# Side-chain substitutions in a minibinder against an Xcc1710-like protein

The target is an Xcc1710-like domain-containing protein from a Gammaproteobacteria bacterium.

Target sequence: MKETYNSLIESVGSGKIQYQGKWYEESLIIGIDKIIYPWKHPGVADLEVSDFESAFEGNTEVILLGTGRKQVFPDTHLVTKILKRGVGIEVMDSKSACRTFNLLVSEYRRPLAMLMLE

Starting minibinder sequence: NPNDGLTPEQKKAKEFKYQEELNRFAAEAGRDSGNPEAKAKLRADFNKVLAERIPDGMPPEMAKFLKQVFELVLAD

Structure prediction before any mutation:
């Protein structure tokens, strides 16, 4: 619990987020122990399993896929492959993904927020 | 309506819970039993929960997505 606030997303708005005192204006990936910035990705419909390798390289329990301003569901075959790797994946708009990241960190879980910023 | 009085944040928290709950069925389906009876029960249980969550406020597009994922995992 003590380190939760040092690992929380502090602000979300206008196509940017603030995390650990720094502003990020491009798509990024935030985990408990990692930041990938910028995150180069295709559109949601063109995501492939290789775009998720950062989730498989650690002990990520669940991917929070933030798809930008609105929730956009990816290809169901992609999601199936990720689930078979033993990692959960939840799809939502990016603002919701940030809030869910903070909630899960507060619960001592291991989320990976993959955030598409418009 | 079960979503009456909920903030947008509370509605989104429910949607996360729906995905988490139903994805547990997909995780279980990913275990290869080969047993048609076990697969039929798992599908029946999934469909029962899905049917309960729709009137509870699950978006129809989310329901369609989660069912498609489950059926793909179950078929594999």
């Amino acid at each position: 619990m003590k380190e939760t606030y040092n690992s929380l997303i502090e602000s979300v708005g206008s196509g940017k987020i603030q995390y650990q005192g720094k502003w990020y204006e491009e798509s990024l990936i935030i985990g408990i122990d990692k930041i990938i910035y910028p995150w180069k990705h295709p559109g949601v419909a063109d995501l492939e399993v290789s775009d998720f390798e950062s989730a498989f390289e650690g002990n990520t329990e669940v991917i929070l896929l933030g798809t930008g301003r609105k929730q956009v569901f990816p290809d169901t075959h992609l999601v199936t492959k990720i689930l078979k790797r033993g990692v959960g994946i939840e799809v939502m708009d990016s603002k919701s993904a940030c809030r869910t990241f903070n909630l899960l960190v507060s619960e001592y879980r291991r989320p990976l927020a993959m955030l598409m910023l418009e | 309506n079960p979503n009456d009085g909920l903030t947008p944040e509370q509605k989104k928290a429910k949607e996360f819970k729906y995905q988490e709950e139903l994805n547990r069925f997909a995780a279980e389906a990913g275990r290869d039993s080969g047993n048609p009876e076990a697969k039929a029960k798992l599908r029946a249980d999934f469909n029962k929960v899905l049917a309960e969550r729709i009137p509870d406020g699950m978006p129809p597009e989310m329901a369609k997505f989660l069912k498609q994922v489950f059926e793909l995992v179950l078929a594999d």

All structures and changes in binding described here are computed predictions, with no measurement behind them.

## Helix 3, helix 1 and the C-terminus

The first variant carries the binder substitution F65M, which is expected to hurt greatly. In helix 3, F65 lies against target residues F73, P74, T76 and V79, whereas methionine leaves the binder without a reliably predicted position. A flexible chain probably cannot replace the broad ring on this largely nonpolar patch. The starting design remains the reference, the best design so far, from which each variant is made and against which it is judged.

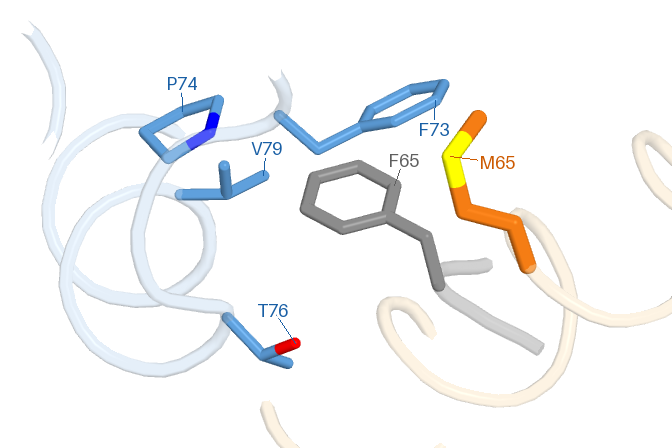
F65M is shown with the old side chain in gray, the new one in orange, and target residues F73, P74, T76 and V79 in blue. Throughout, dashed lines are the polar contacts of just the one model drawn; a bond that most other predictions lack is treated as absent in the text.

With E15K, in helix 1, the modelled interaction gets weaker. The glutamate only grazes target Q71, and the lysine finds no lasting partner. However, the salt bridge between binder K12 and target D93 disappears. The charge reversal may unsettle K12, one helical turn away, so that a peripheral residue acts through its neighbor.

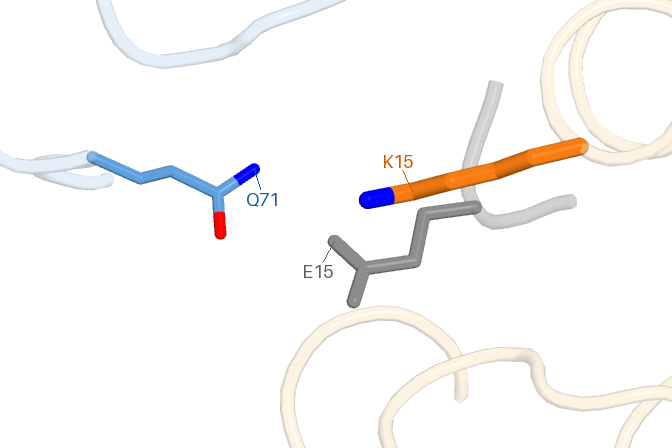
E15K is shown beside target Q71.

F65I makes the modelled interaction much weaker. The ring's contacts with target F73, P74, T76 and V79 give way to an uncertain binding arrangement. Isoleucine and methionine are both nonpolar, which suggests that this site needs the size and flat shape of phenylalanine as well as its hydrophobicity.

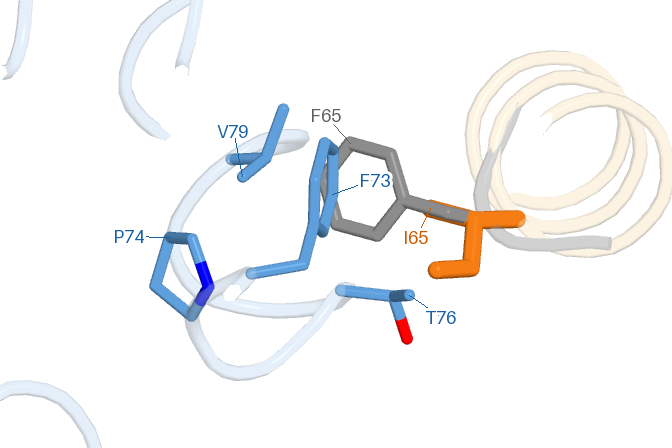
F65I is shown with target F73, P74, T76 and V79.

The helix 1 substitution E20H is expected to make little difference. E20 forms a salt bridge with target R109 and a backbone hydrogen bond to target E90. Histidine gives up the bridge but rests against E90 and hydrogen-bonds to it, plausibly an even exchange. The reference keeps E20.

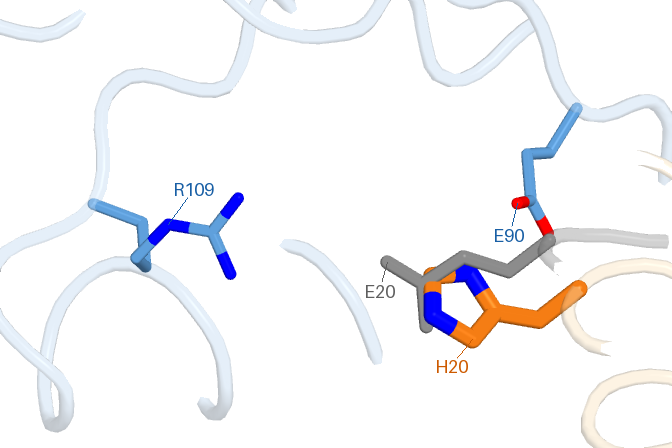
E20H is shown with target E90 and R109.

V73Y, near the end of helix 3, is expected to hurt badly. The compact valine sits against target T80, and with tyrosine no dependable complex is predicted. The likely difficulty is a lack of room for a large ring against the target helix.

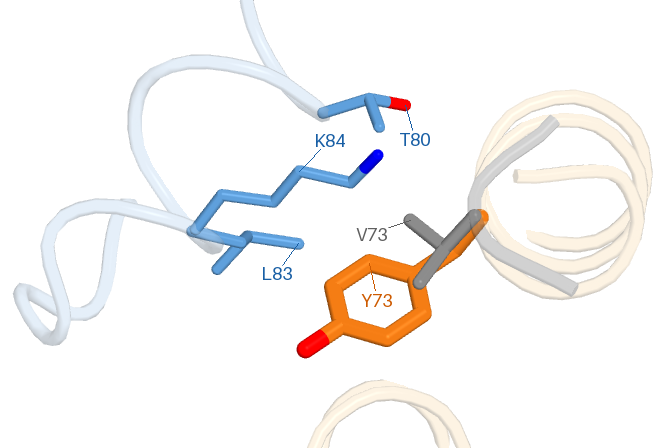
V73Y is shown with target T80, L83 and K84.

One position earlier, L72K leaves the modelled interaction about the same. Leucine contacts target T76 and H77, while lysine retains only T76, perhaps through the hydrocarbon part of its chain. The H77 contact appears dispensable, but the substitution offers no gain and is not carried forward.

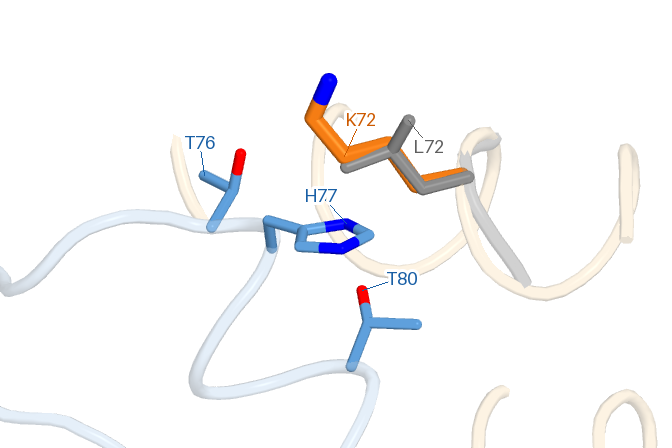
L72K is shown with target T76, H77 and T80.

At the binder's C-terminus, D76L weakens the modelled interaction sharply. The aspartate lies against target K84 and forms a salt bridge with it. Leucine cannot pair with that charge, and the binder's placement becomes uncertain, suggesting that the bridge helps secure this end. The reference is still the starting design.

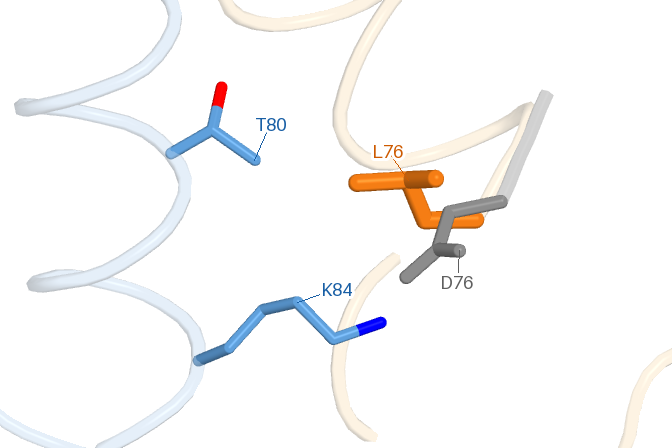
D76L is shown with target T80 and K84.

## The edge of helix 1 and the face of helix 3

L22H, in helix 1, is expected to help greatly, and this variant becomes the reference. Leucine has no persistent target contact, and histidine only brushes target L83. Elsewhere, binder N23 now meets target G88, and binder A26 meets L83. Binder E20 loses its backbone hydrogen bond to target E90 and lies near that residue's like charge. A small resettling of the helix may supply the benefit, since the histidine's own contact hardly explains it.

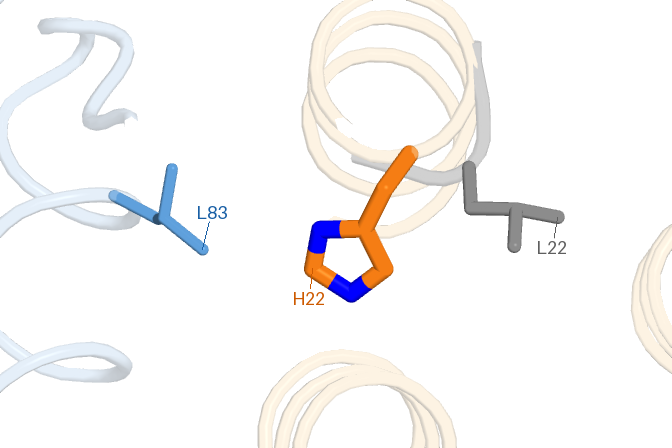
L22H is shown beside target L83.

On this new background, L72E is expected neither to help nor to hurt. Glutamate preserves the leucine's packing against target T76, H77 and T80, and adds hydrogen bonds to both threonines and the H77 backbone. The cost of drawing a charged group out of water may cancel their value. L72 stays.

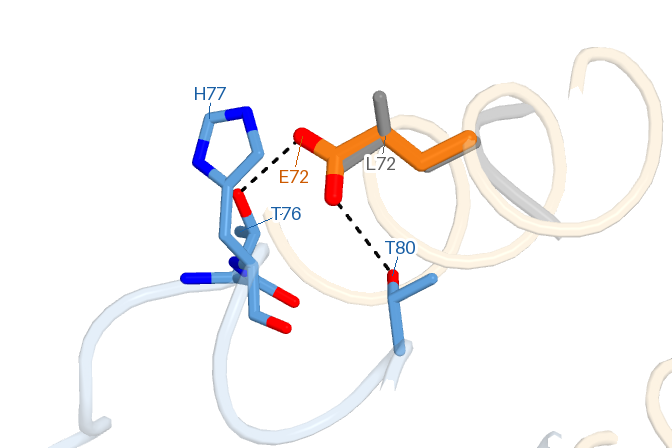
L72E is shown with target T76, H77 and T80.

The modelled interaction is essentially unchanged by E61R, early in helix 3. Glutamate rests on target F73, whereas arginine makes only glancing contact with target Q71 and F73. Tolerance of a full charge reversal suggests that charge matters little here, and the reference retains E61.

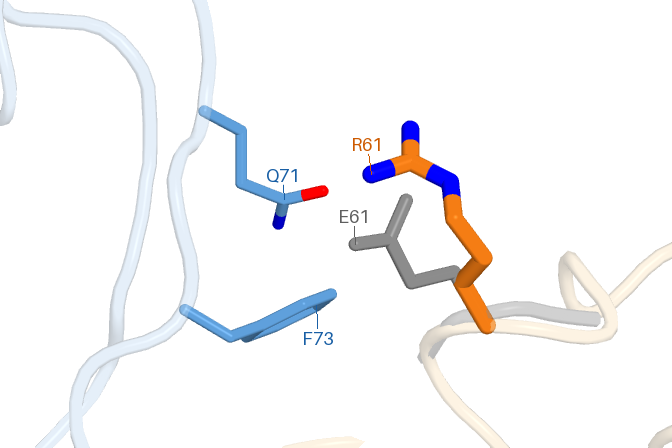
E61R is shown with target Q71 and F73.

V69T is expected to hurt. Both side chains reach from helix 3 to target T76 and V79, so the contacts alone do not explain the loss. Threonine has nearly the shape of valine but replaces a methyl with a hydroxyl, which is probably costly to bury beside the nonpolar V79.

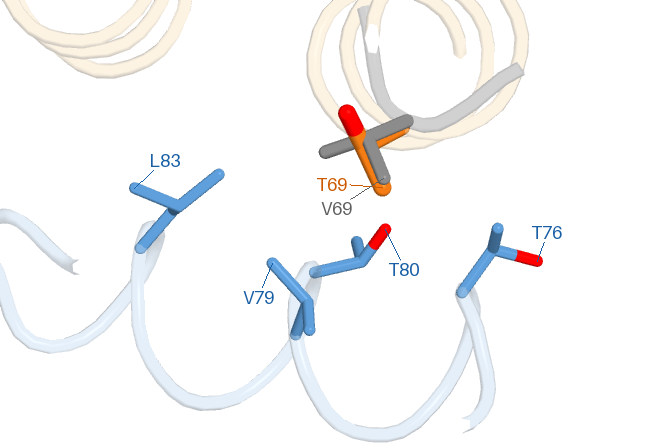
V69T is shown with target T76, V79, T80 and L83.

With E20P, the modelled interaction gets far weaker. In the reference, E20 pairs with target R109 and sits near the like charge of target E90, while the proline variant has no well-defined placement. Histidine gave up the same salt bridge without penalty in the starting design, so the likelier cause is distortion of helix 1. Proline lacks the amide hydrogen needed for helical hydrogen bonding.

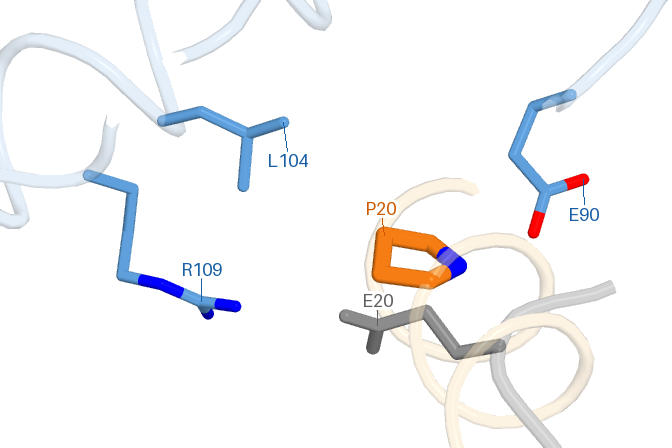
E20P is shown with target E90, L104 and R109.

F65P is expected to hurt severely. It removes the ring that covers target F73, P74, T76 and V79, and no convincing complex emerges. Proline may also bend helix 3, although the methionine and isoleucine variants suggest that losing the ring is damaging enough.

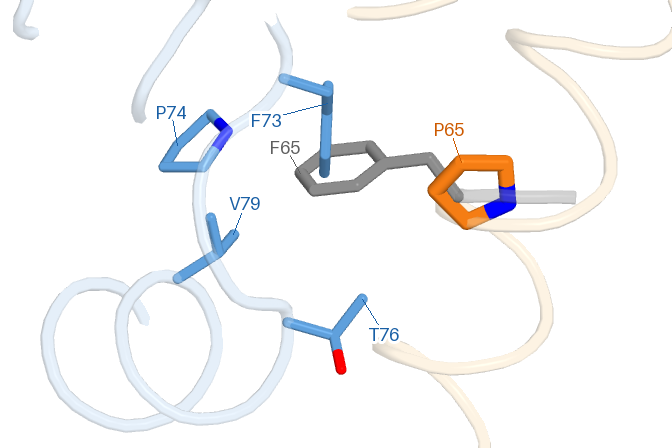
F65P is shown with target F73, P74, T76 and V79.

## Around target L83 and the E90 strand

H22V makes the modelled interaction much weaker. The light contact with target L83 is lost, and binder E20 regains its backbone hydrogen bond to target E90, hinting at a return toward the starting arrangement. Both valine and leucine fare far worse than histidine, so its ring or polarity may matter, though the contacts do not settle why.

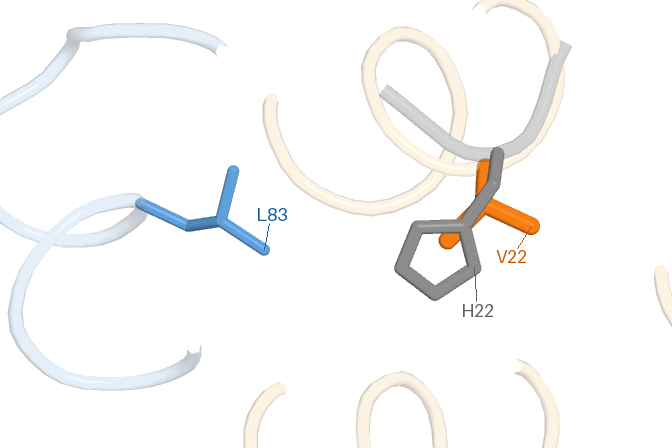
H22V is shown beside target L83.

Q19Y, also in helix 1, is expected to hurt a great deal. Glutamine lies against target E90 and hydrogen-bonds to the backbone of target V91. Tyrosine keeps both interactions and adds packing against V91, so the contacts leave the loss unexplained. Its rigid bulk may fit poorly beside the strand.

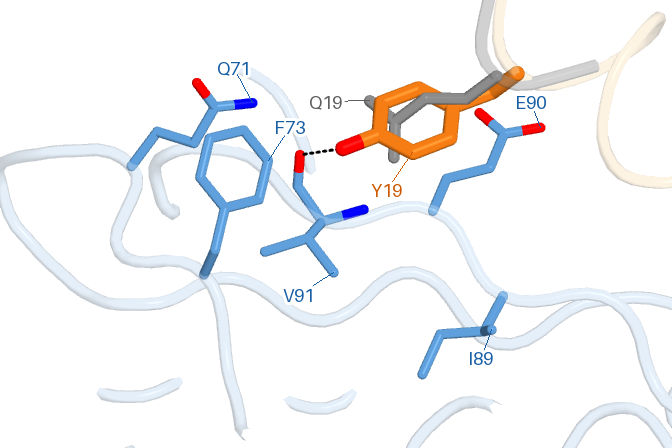
Q19Y is shown with target Q71, F73, I89, E90 and V91.

The modelled interaction gets weaker with V73S. Valine packs against target T80, which serine scarcely reaches, and binder A26 loses its contact with target L83. Taken with the tyrosine variant, this suggests that position 73 needs a nonpolar side chain of modest size. The L22H design remains the reference.

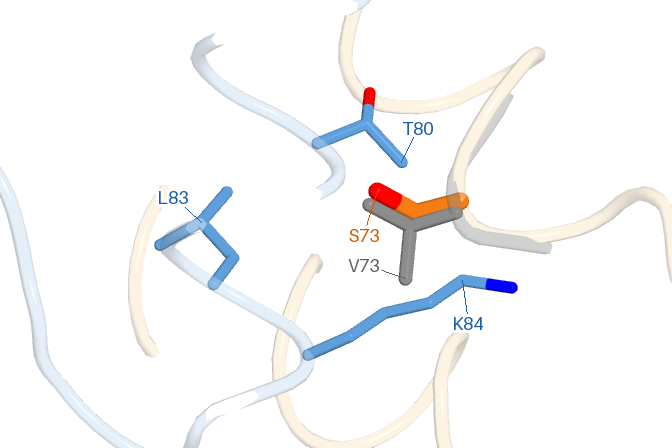
V73S is shown with target T80, L83 and K84.

With F16R, in helix 1, the modelled interaction gets stronger, and the substitution is kept. Arginine maintains the phenylalanine's packing against target E90 and T100 and adds a salt bridge to E90. It also approaches the positive charge of target R109, but the new pairing apparently outweighs that repulsion.

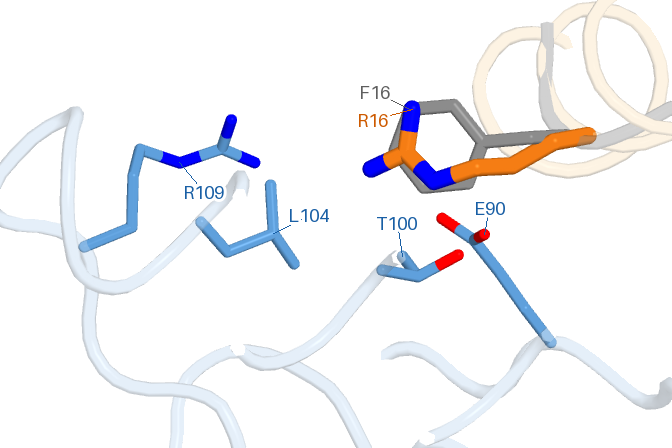
F16R is shown with target E90, T100, L104 and R109.

## The whole interface

The best design overall combines L22H and F16R, and its modelled interaction is much stronger than that of the starting design.

Final minibinder sequence: NPNDGLTPEQKKAKERKYQEEHNRFAAEAGRDSGNPEAKAKLRADFNKVLAERIPDGMPPEMAKFLKQVFELVLAD

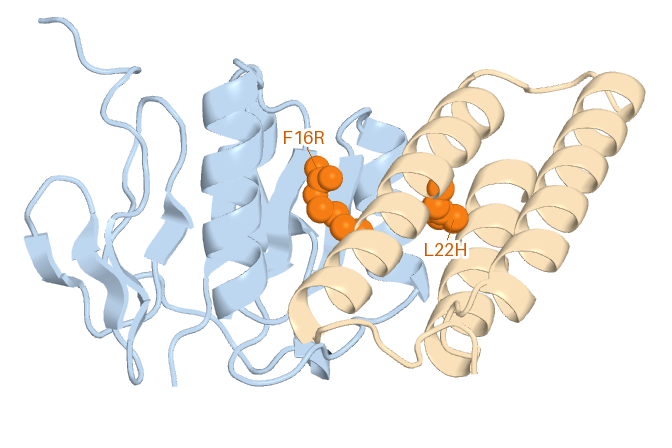
The final complex is shown with the target in pale blue, the binder in pale orange, and the side chains introduced by F16R and L22H as orange spheres.

On binder helix 3, the predictions favor a closely fitted nonpolar face: phenylalanine at 65 over target F73, P74, T76 and V79, valine at 69 against target T76 and V79, and valine at 73 against target T80 and L83. Just beyond the helix, they favor an acidic residue at 76 to pair with target K84. Binder positions 61 and 72 are more permissive and accept the charged replacements tried.

On helix 1, the predictions favor polar side chains. Binder K12 pairs with target D93 and binder R16 with target E90, while binder Q19 and N23 hydrogen-bond to the target backbone at V91 and I89, respectively. Histidine is preferred at 22 despite having little direct contact. Position 20 appears less demanding, since its salt bridge to target R109 is absent from the final complex.

The predictions argue against proline at binder positions 20 and 65, loss of the ring at 65, tyrosine at 19 or 73, small polar residues at 69 or 73, leucine or valine at 22, lysine at 15, and a nonpolar replacement for the aspartate at 76.